Mutational analysis of a minibinder against a PAS domain-containing protein

A binder at this site had to reconcile several kinds of chemistry: a helical face that mixed acidic and hydrophobic side chains, and an adjacent strand whose backbone offered hydrogen bonds. The surface belonged to a PAS domain-containing protein from Alphaproteobacteria. All structures and binding effects described here were computed, and none was measured.

Target sequence: MKHPSSRELFQYWTALRGHRPAPERDEVDPGALRKVLGDSFVLTYDSRNGHPFRLAGTRLCGLFCRELKGASFLDLWDGASRPMAESLVEGVADEVSGMVVGVLAETATEPPLPLELLLLPLAHRMSVHARMIGVLAPLQTPYWIGIEPVQRLGLGTFRNLSPRIAPSLVPTIPERRGRPALVVLEGGRTD

Starting 65-residue minibinder: DDSDEITVTLTKKNAPKAIKDVIDILIERGADIRFIRLAERILKRAGEEIKKNGESVTLVFEFDD

In silico complex, binder last:
Amino acid sequence: MKHPSSRELFQYWTALRGHRPAPERDEVDPGALRKVLGDSFVLTYDSRNGHPFRLAGTRLCGLFCRELKGASFLDLWDGASRPMAESLVEGVADEVSGMVVGVLAETATEPPLPLELLLLPLAHRMSVHARMIGVLAPLQTPYWIGIEPVQRLGLGTFRNLSPRIAPSLVPTIPERRGRPALVVLEGGRTD
Amino acid sequence: DDSDEITVTLTKKNAPKAIKDVIDILIERGADIRFIRLAERILKRAGEEIKKNGESVTLVFEFDD
């Protein structure tokens, strides 16, 4: 994760859930997230209505130069990114696993703005298809934020949220059509 | 610090094979199973959209080591 707000929310969410798949929505304390609330949001999991924002922070709303509460999260995405964003939301809920996504924000007149999206499941009465919490925050702070509205989002990069390194270091891996890689295994430890 | 990435460009012609190749690479590199399932879901949805509109899409999958 590149953005401080994403790291803080993920650390809080991870601590809050403990050994459970996800924390309950009612356990989330806004006071504990005070510094990152401006970049944060809560979605209602509702495929028919495009997973509308239940809450959206002031800095996040500032990117779009409008309030987002009640707006469709999926309506922010355009072209092929919309159905992929839909699959992202459904997959995060179904797998009970968050994801970090590199996002490009498009405006009418300014260069594309790189954002980071963190999306995490929340349980409600033990259902993980009820709420989601996340961060959507700019990786740069151009002067026009809050002046020139972001009009649409594009998906680009999908990142694993399991930062733990396997118990052994993985040396340079033989290439297949790609590059040598180090691998991160879920359940491995880096302490 | 050390992260890996896989870049794939899906087209109407290559999408089924390219999706399989990405998933096979993620498995071989020991990526988290939930990340692999999420990636497969996203890739398959992108392939469905390409069948409808014919336009290519480029995706990047990055995982920490």
């Amino acid at each position: 994760m590149k953005h401080p707000s994403s790291r803080e929310l993920f650390q809080y969410w991870t601590a809050l859930r403990g050994h459970r798949p996800a924390p309950e929505r009612d356990e989330v304390d806004p006071g504990a997230l005070r510094k990152v609330l401006g970049d944060s949001f809560v979605l209602t999991y509702d495929s028919r209505n495009g997973h509308p924002f239940r809450l959206a922070g002031t800095r996040l709303c500032g990117l779009f130069c409008r309030e987002l509460k009640g707006a469709s999260f999926l309506d922010l995405w355009d072209g092929a990114s919309r159905p992929m964003a839909e699959s992202l939301v459904e997959g995060v809920a179904d797998e009970v696993s968050g994801m970090v996504v590199g996002v490009l924000a498009e405006t009418a007149t300014e260069p594309p703005l790189p954002l980071e999206l963190l999306l995490l499941p929340l349980a409600h009465r033990m259902s993980v298809h009820a709420r989601m919490i996340g961060v959507l925050a700019p990786l740069q702070t151009p002067y026009w934020i809050g002046i020139e509205p972001v009009q649409r989002l594009g998906l680009g990069t999908f990142r694993n949220l399991s930062p733990r390194i396997a118990p052994s270091l993985v040396p340079t891996i033989p290439e297949r059509r790609g590059r040598p890689a180090l691998v991160v295994l879920e359940g491995g430890r880096t302490d | 610090d050390d992260s890996d990435e896989i870049t794939v460009t899906l087209t109407k012609k290559n999408a089924p094979k390219a999706i399989k190749d990405v998933i096979d690479i993620l498995i071989e590199r020991g990526a988290d199973i939930r990340f692999i399932r999420l990636a497969e879901r996203i890739l398959k949805r992108a392939g469905e959209e390409i069948k409808k509109n014919g336009e290519s899409v480029t995706l990047v999958f990055e995982f920490d080591d």

In the starting model, the binder's second helix lay along the target helix spanning P83 to E95, and its second strand paired with target residues G156 to N160. In each round, a script mutated the best binder so far, termed the baseline.

With E62Y in place in the first round, the target was predicted to be engaged worse than by the baseline. Binder E62, on the second strand, had formed a salt bridge with target R159 and backbone hydrogen bonds with F158 and N160. The tyrosine kept none of these and rested against target E186 in a shifted pose. Losing the charge pair may have loosened the strand pairing, and the mutation was discarded.

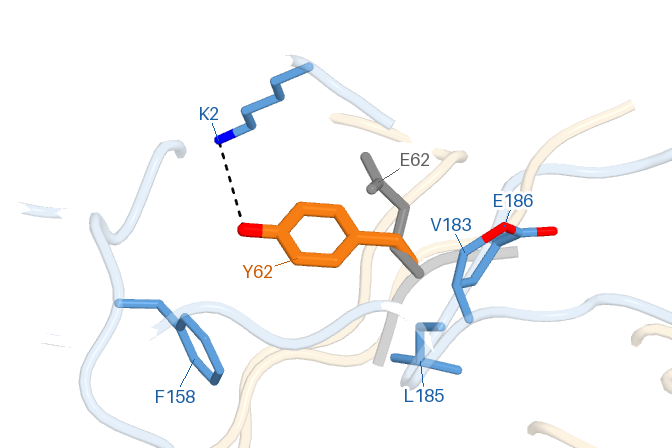
E62Y, with the old side chain in gray overlaid on the new pose, the new one in orange, and target residues including F158 and E186 in blue. Only one of the repeated predictions is pictured each time, with dashes for its possible hydrogen bonds; the description keeps to bonds found in a majority of the models.

The second round introduced L38I, and the modelled binder plausibly bound better. Both side chains reached from the second helix to target G91, V92, E95 and M99. As the pose adjusted, binder D32 gained contact with target S162, and binder I42 with target S87. Isoleucine branches closer to the backbone and may have seated the helix more snugly. L38I entered the baseline.

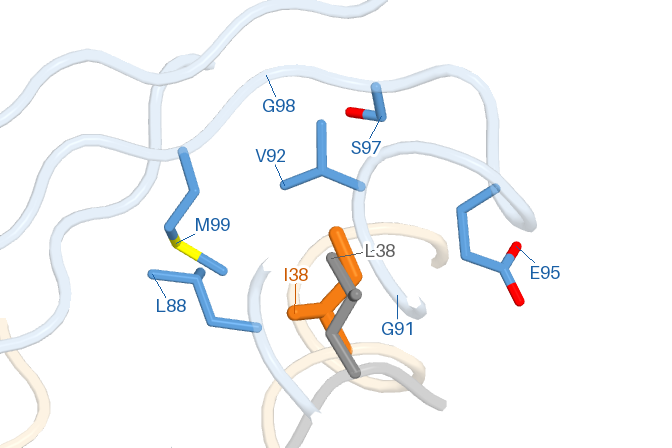
L38I among target G91, V92, E95 and M99.

R37Q+R41V was classified by prediction as strongly affinity-reducing. These helical arginines had formed salt bridges with target E95 and D94, respectively. The glutamine still touched E95 without pairing charges, while the valine reached only target S87. Lost charge complementarity was a likely cause, although neither mutation was tested alone. Both arginines were retained.

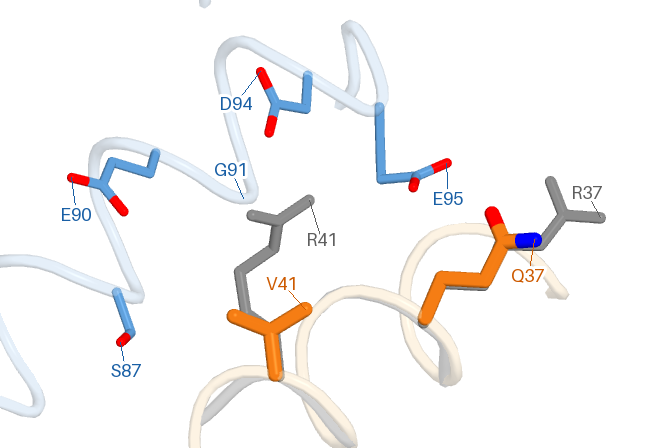
R37Q+R41V beside target S87, E90, D94 and E95.

The D32L+I42F variant was computed to bind far less strongly than the baseline and was dropped. Binder loop position 32 lost its contact with target S162. At position 42, phenylalanine kept target M84 and L88 but exchanged S87 and F158 for L155, and the binder adopted a different pose. The ring may have been too bulky for this hydrophobic patch, though the loop mutation could also have contributed.

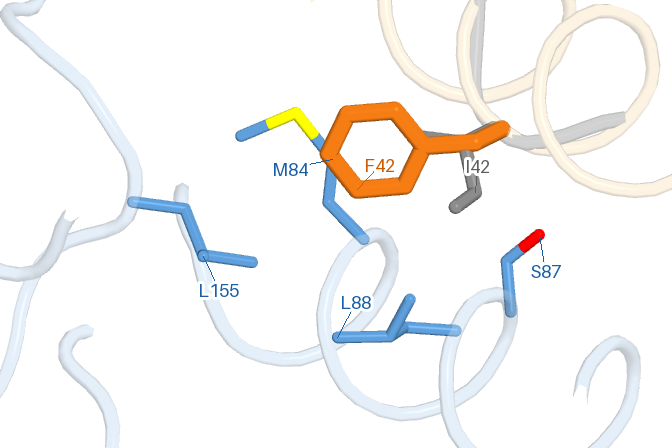
I42F near target M84, L88 and L155, with the old binder overlaid on the new pose.

In the fifth round, D64E was a roughly affinity-neutral change in the modelled complex. The aspartate, near the binder's C terminus, had hydrogen-bonded to the backbone of target M1 and touched R159. Glutamate only grazed target R159, N160 and S162, and binder D32 lost S162. These peripheral contacts appeared to matter little, and the baseline stood.

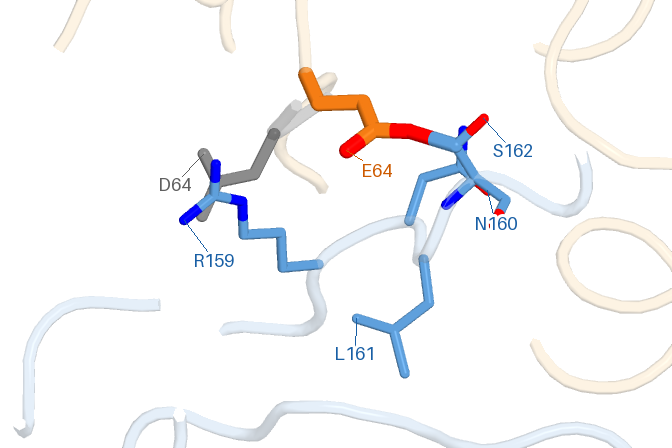
D64E near target R159, N160 and S162, with the old binder overlaid.

With R45Y+A46L, predicted engagement of the target fell far below that of the baseline. On the second helix, position 45 still met target P83 but lost its salt bridge with E86. Position 46 remained against target M84, whereas binder V57 lost that contact. Either the missing charge or crowding by leucine could have been responsible, and the pair was rejected.

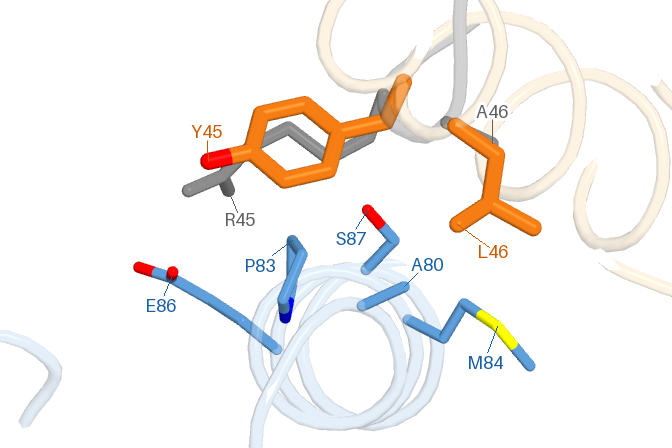
R45Y+A46L beside target P83, M84 and E86.

Carrying L59M, the binder was expected to bind about as well as before. This second-strand side chain moved from target M84 to F158, and binder D32 again lost target S162. One hydrophobic contact seemed to substitute for another, and leucine was kept.

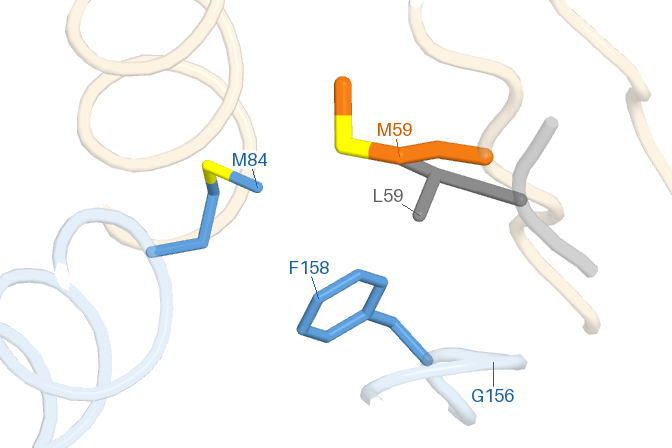
L59M with target M84, G156 and F158.

In the eighth round, I23V+V60R was classed as affinity-enhancing in the predictions. Position 23, in the binder's first helix, had no stable target contact before or after. Position 60 kept its backbone hydrogen bonds with target G156 and F158 and still lay against T157. The pose shifted, but the contacts did not explain the gain, and neither mutation could be credited alone. Both joined L38I in the baseline.

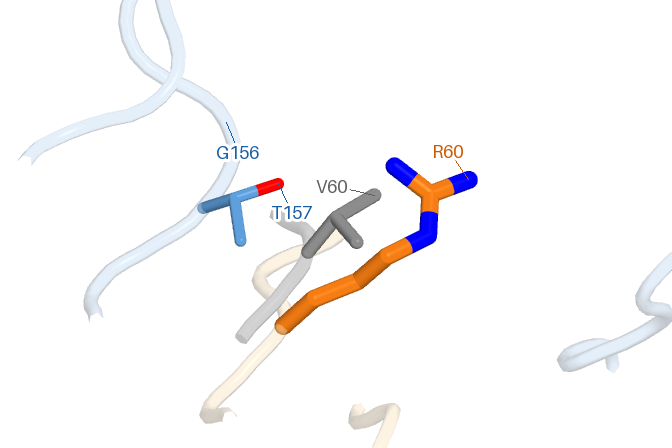
V60R alongside target G156 and T157.

The I27R variant was predicted to bind about as strongly as this new baseline. Binder I27, in the first helix, had made a backbone hydrogen bond to target R176, whereas arginine found no lasting partner. Binder R34 also moved away from the like-charged target R17, which may have offset the loss. The mutation was not adopted.

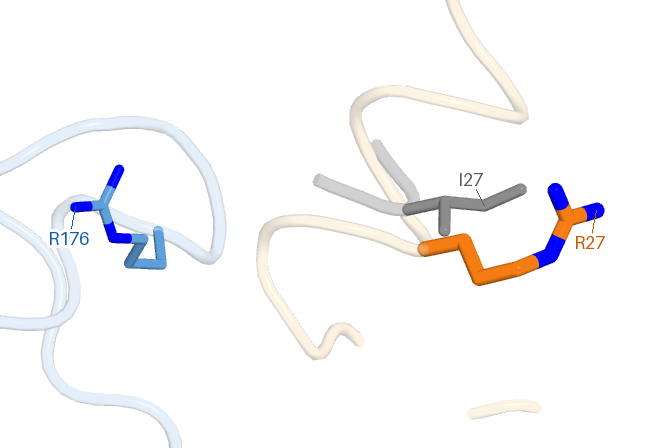
I27R with target R176.

G47A+V57I amounted to an essentially neutral change in computed affinity. Position 47, in the second helix, made no persistent target contact in either form, and strand position 57 leaned on target M84 in both. Binder E49 gained contact with target A80 to no evident benefit, so the baseline was unchanged.

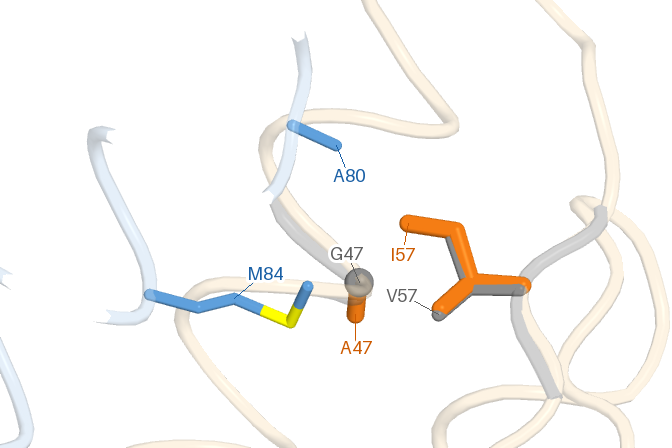
G47A+V57I with target A80 and M84, with the old binder overlaid.

With R45L in the eleventh round, the modelled binder engaged the target far worse than the baseline did. Arginine had touched target P83 and S87 and formed a salt bridge with E86, but leucine retained only P83. Binder R41 also stopped packing against target D94. This single mutation suggested that a hydrophobic residue was a poor replacement for a long cationic one beside the acidic helix, and R45 stayed.

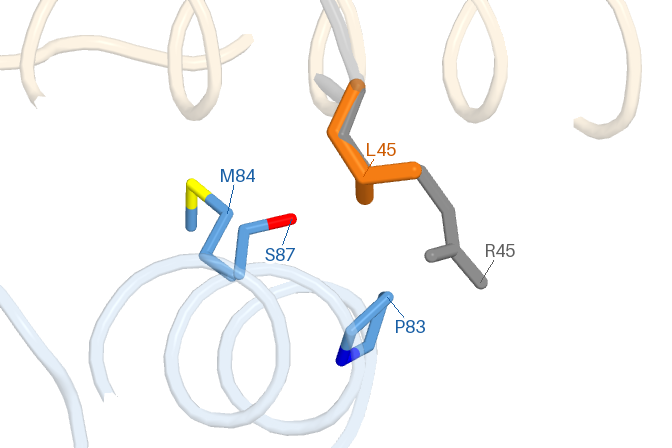
R45L near target P83, M84 and S87, with the old binder overlaid.

Given R45K+F63H, the binder plausibly bound about the same, according to the prediction. Lysine touched only target P83, without the E86 salt bridge, while histidine turned a faint loop contact with target N160 into a hydrogen bond. Binder D64 gained target R159, and binder R34 left the vicinity of target R17. The E86 bridge was therefore dispensable in this setting: positive charge alone may have sufficed, or the other changes may have compensated. Neither mutation was carried forward.

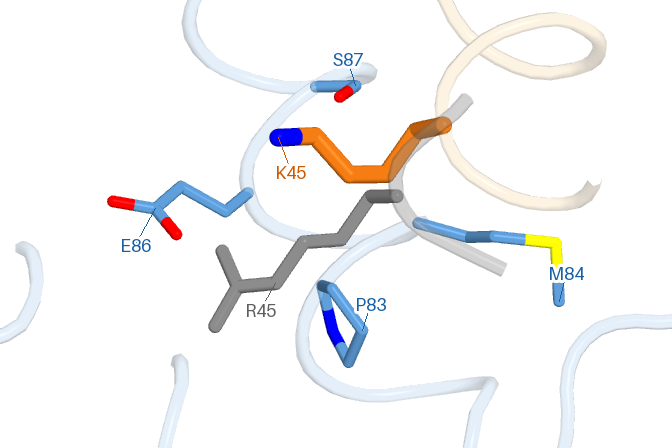
R45K beside target P83, E86 and S87.

R41N+F61S was predicted to be strongly affinity-reducing and was set aside. Binder R41 had formed salt bridges with target E90 and D94, whereas the shorter asparagine merely brushed S87. Serine at strand position 61 still met target F158, but had no ring to offer it. Among other rearrangements, binder A39 and L43 replaced I42 against F158. Lost charge pairing and lost aromatic packing were both credible causes.

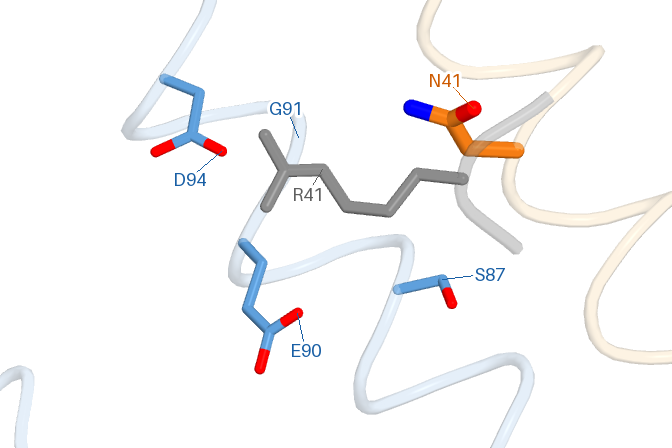
R41N opposite target S87, E90 and D94.

The D64L variant had about the same computed binding strength as the baseline. In that baseline, the aspartate made no consistent target contact, while leucine settled against target N160 and L161. Extra packing by a probably mobile tail seemed to add little, and it was not retained.

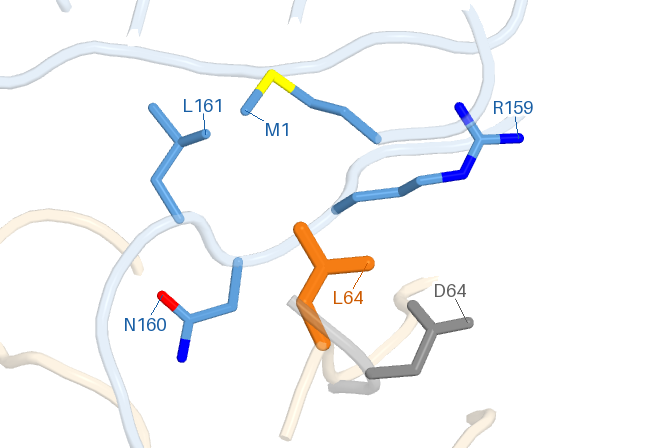
D64L near target N160 and L161, with the old binder overlaid.

A31S was a roughly affinity-neutral change in the model. Both small side chains only skimmed target N160 from the loop preceding the binder's second helix. Binder E62 lost its backbone hydrogen bond with N160, suggesting some tolerance at this end of the strand pairing. Alanine remained.

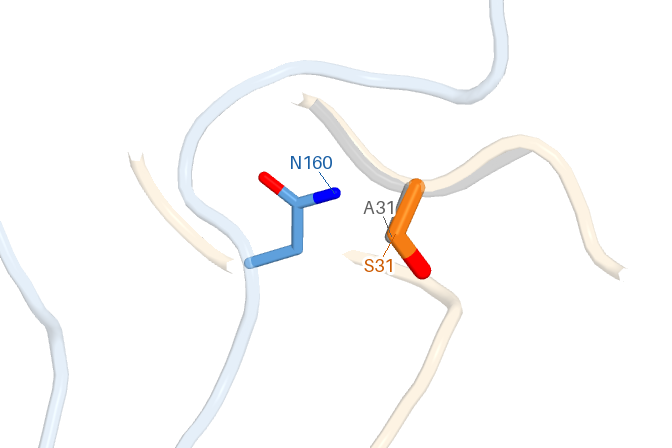
A31S next to target N160.

With I27L+D65N, the target was predicted to be engaged about as well as by the baseline. As with I27R, position 27 lost its hydrogen bond to target R176, and binder R34 drew away from target R17. The terminal residue 65 had no steady partner in either form. The pair was not kept.

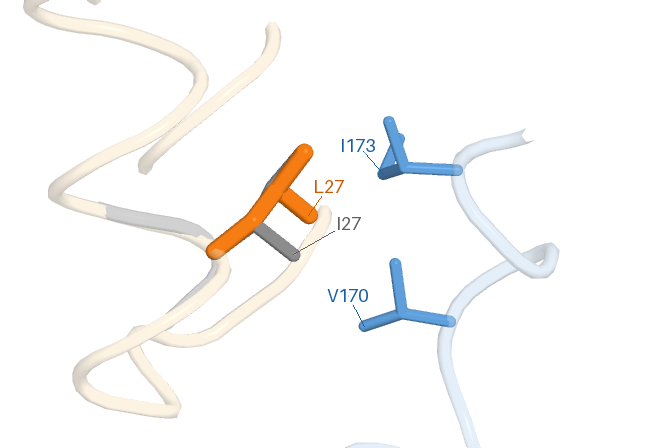
I27L with target V170 and I173, with the old binder overlaid.

The best design overall thus carried I23V+L38I+V60R. It was predicted to bind far better than the starting design, and its interface was modelled with confidence.

Final sequence: DDSDEITVTLTKKNAPKAIKDVVDILIERGADIRFIRIAERILKRAGEEIKKNGESVTLRFEFDD

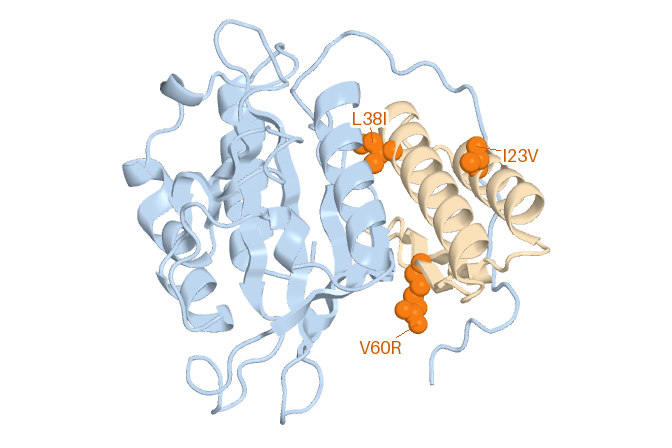
The final complex, with the target in pale blue, the binder in pale orange, and the I23V, L38I and V60R side chains as orange spheres.

Taken together, the predictions favored a binder helix with long, positive side chains at positions 37, 41 and 45, facing target E95, E90 and D94, and E86, respectively. Every variant that removed charge from this row fared far worse, although only position 45 was tested alone, and lysine was tolerated there alongside F63H. Beside these charges, the predictions favored aliphatic packing, with isoleucine preferred to leucine at binder position 38 and isoleucine retained at 42 against target M84, L88 and F158. Binder F35 also covered target M99 and F158 but was never varied.

On the binder strand, the favored arrangement kept backbone pairing through positions 60 and 62, hydrophobic residues at 57, 59 and 61, and glutamate at 62 opposite target R159. Arginine at 60 was supported only in combination with V23. The predictions argued against neutralizing the helical arginines or placing tyrosine at 62 and, less certainly because the mutations were paired, against enlarging positions 42 and 46 or shrinking 61. The mutations tried at binder positions 27, 31, 64 and 65 left predicted binding about the same.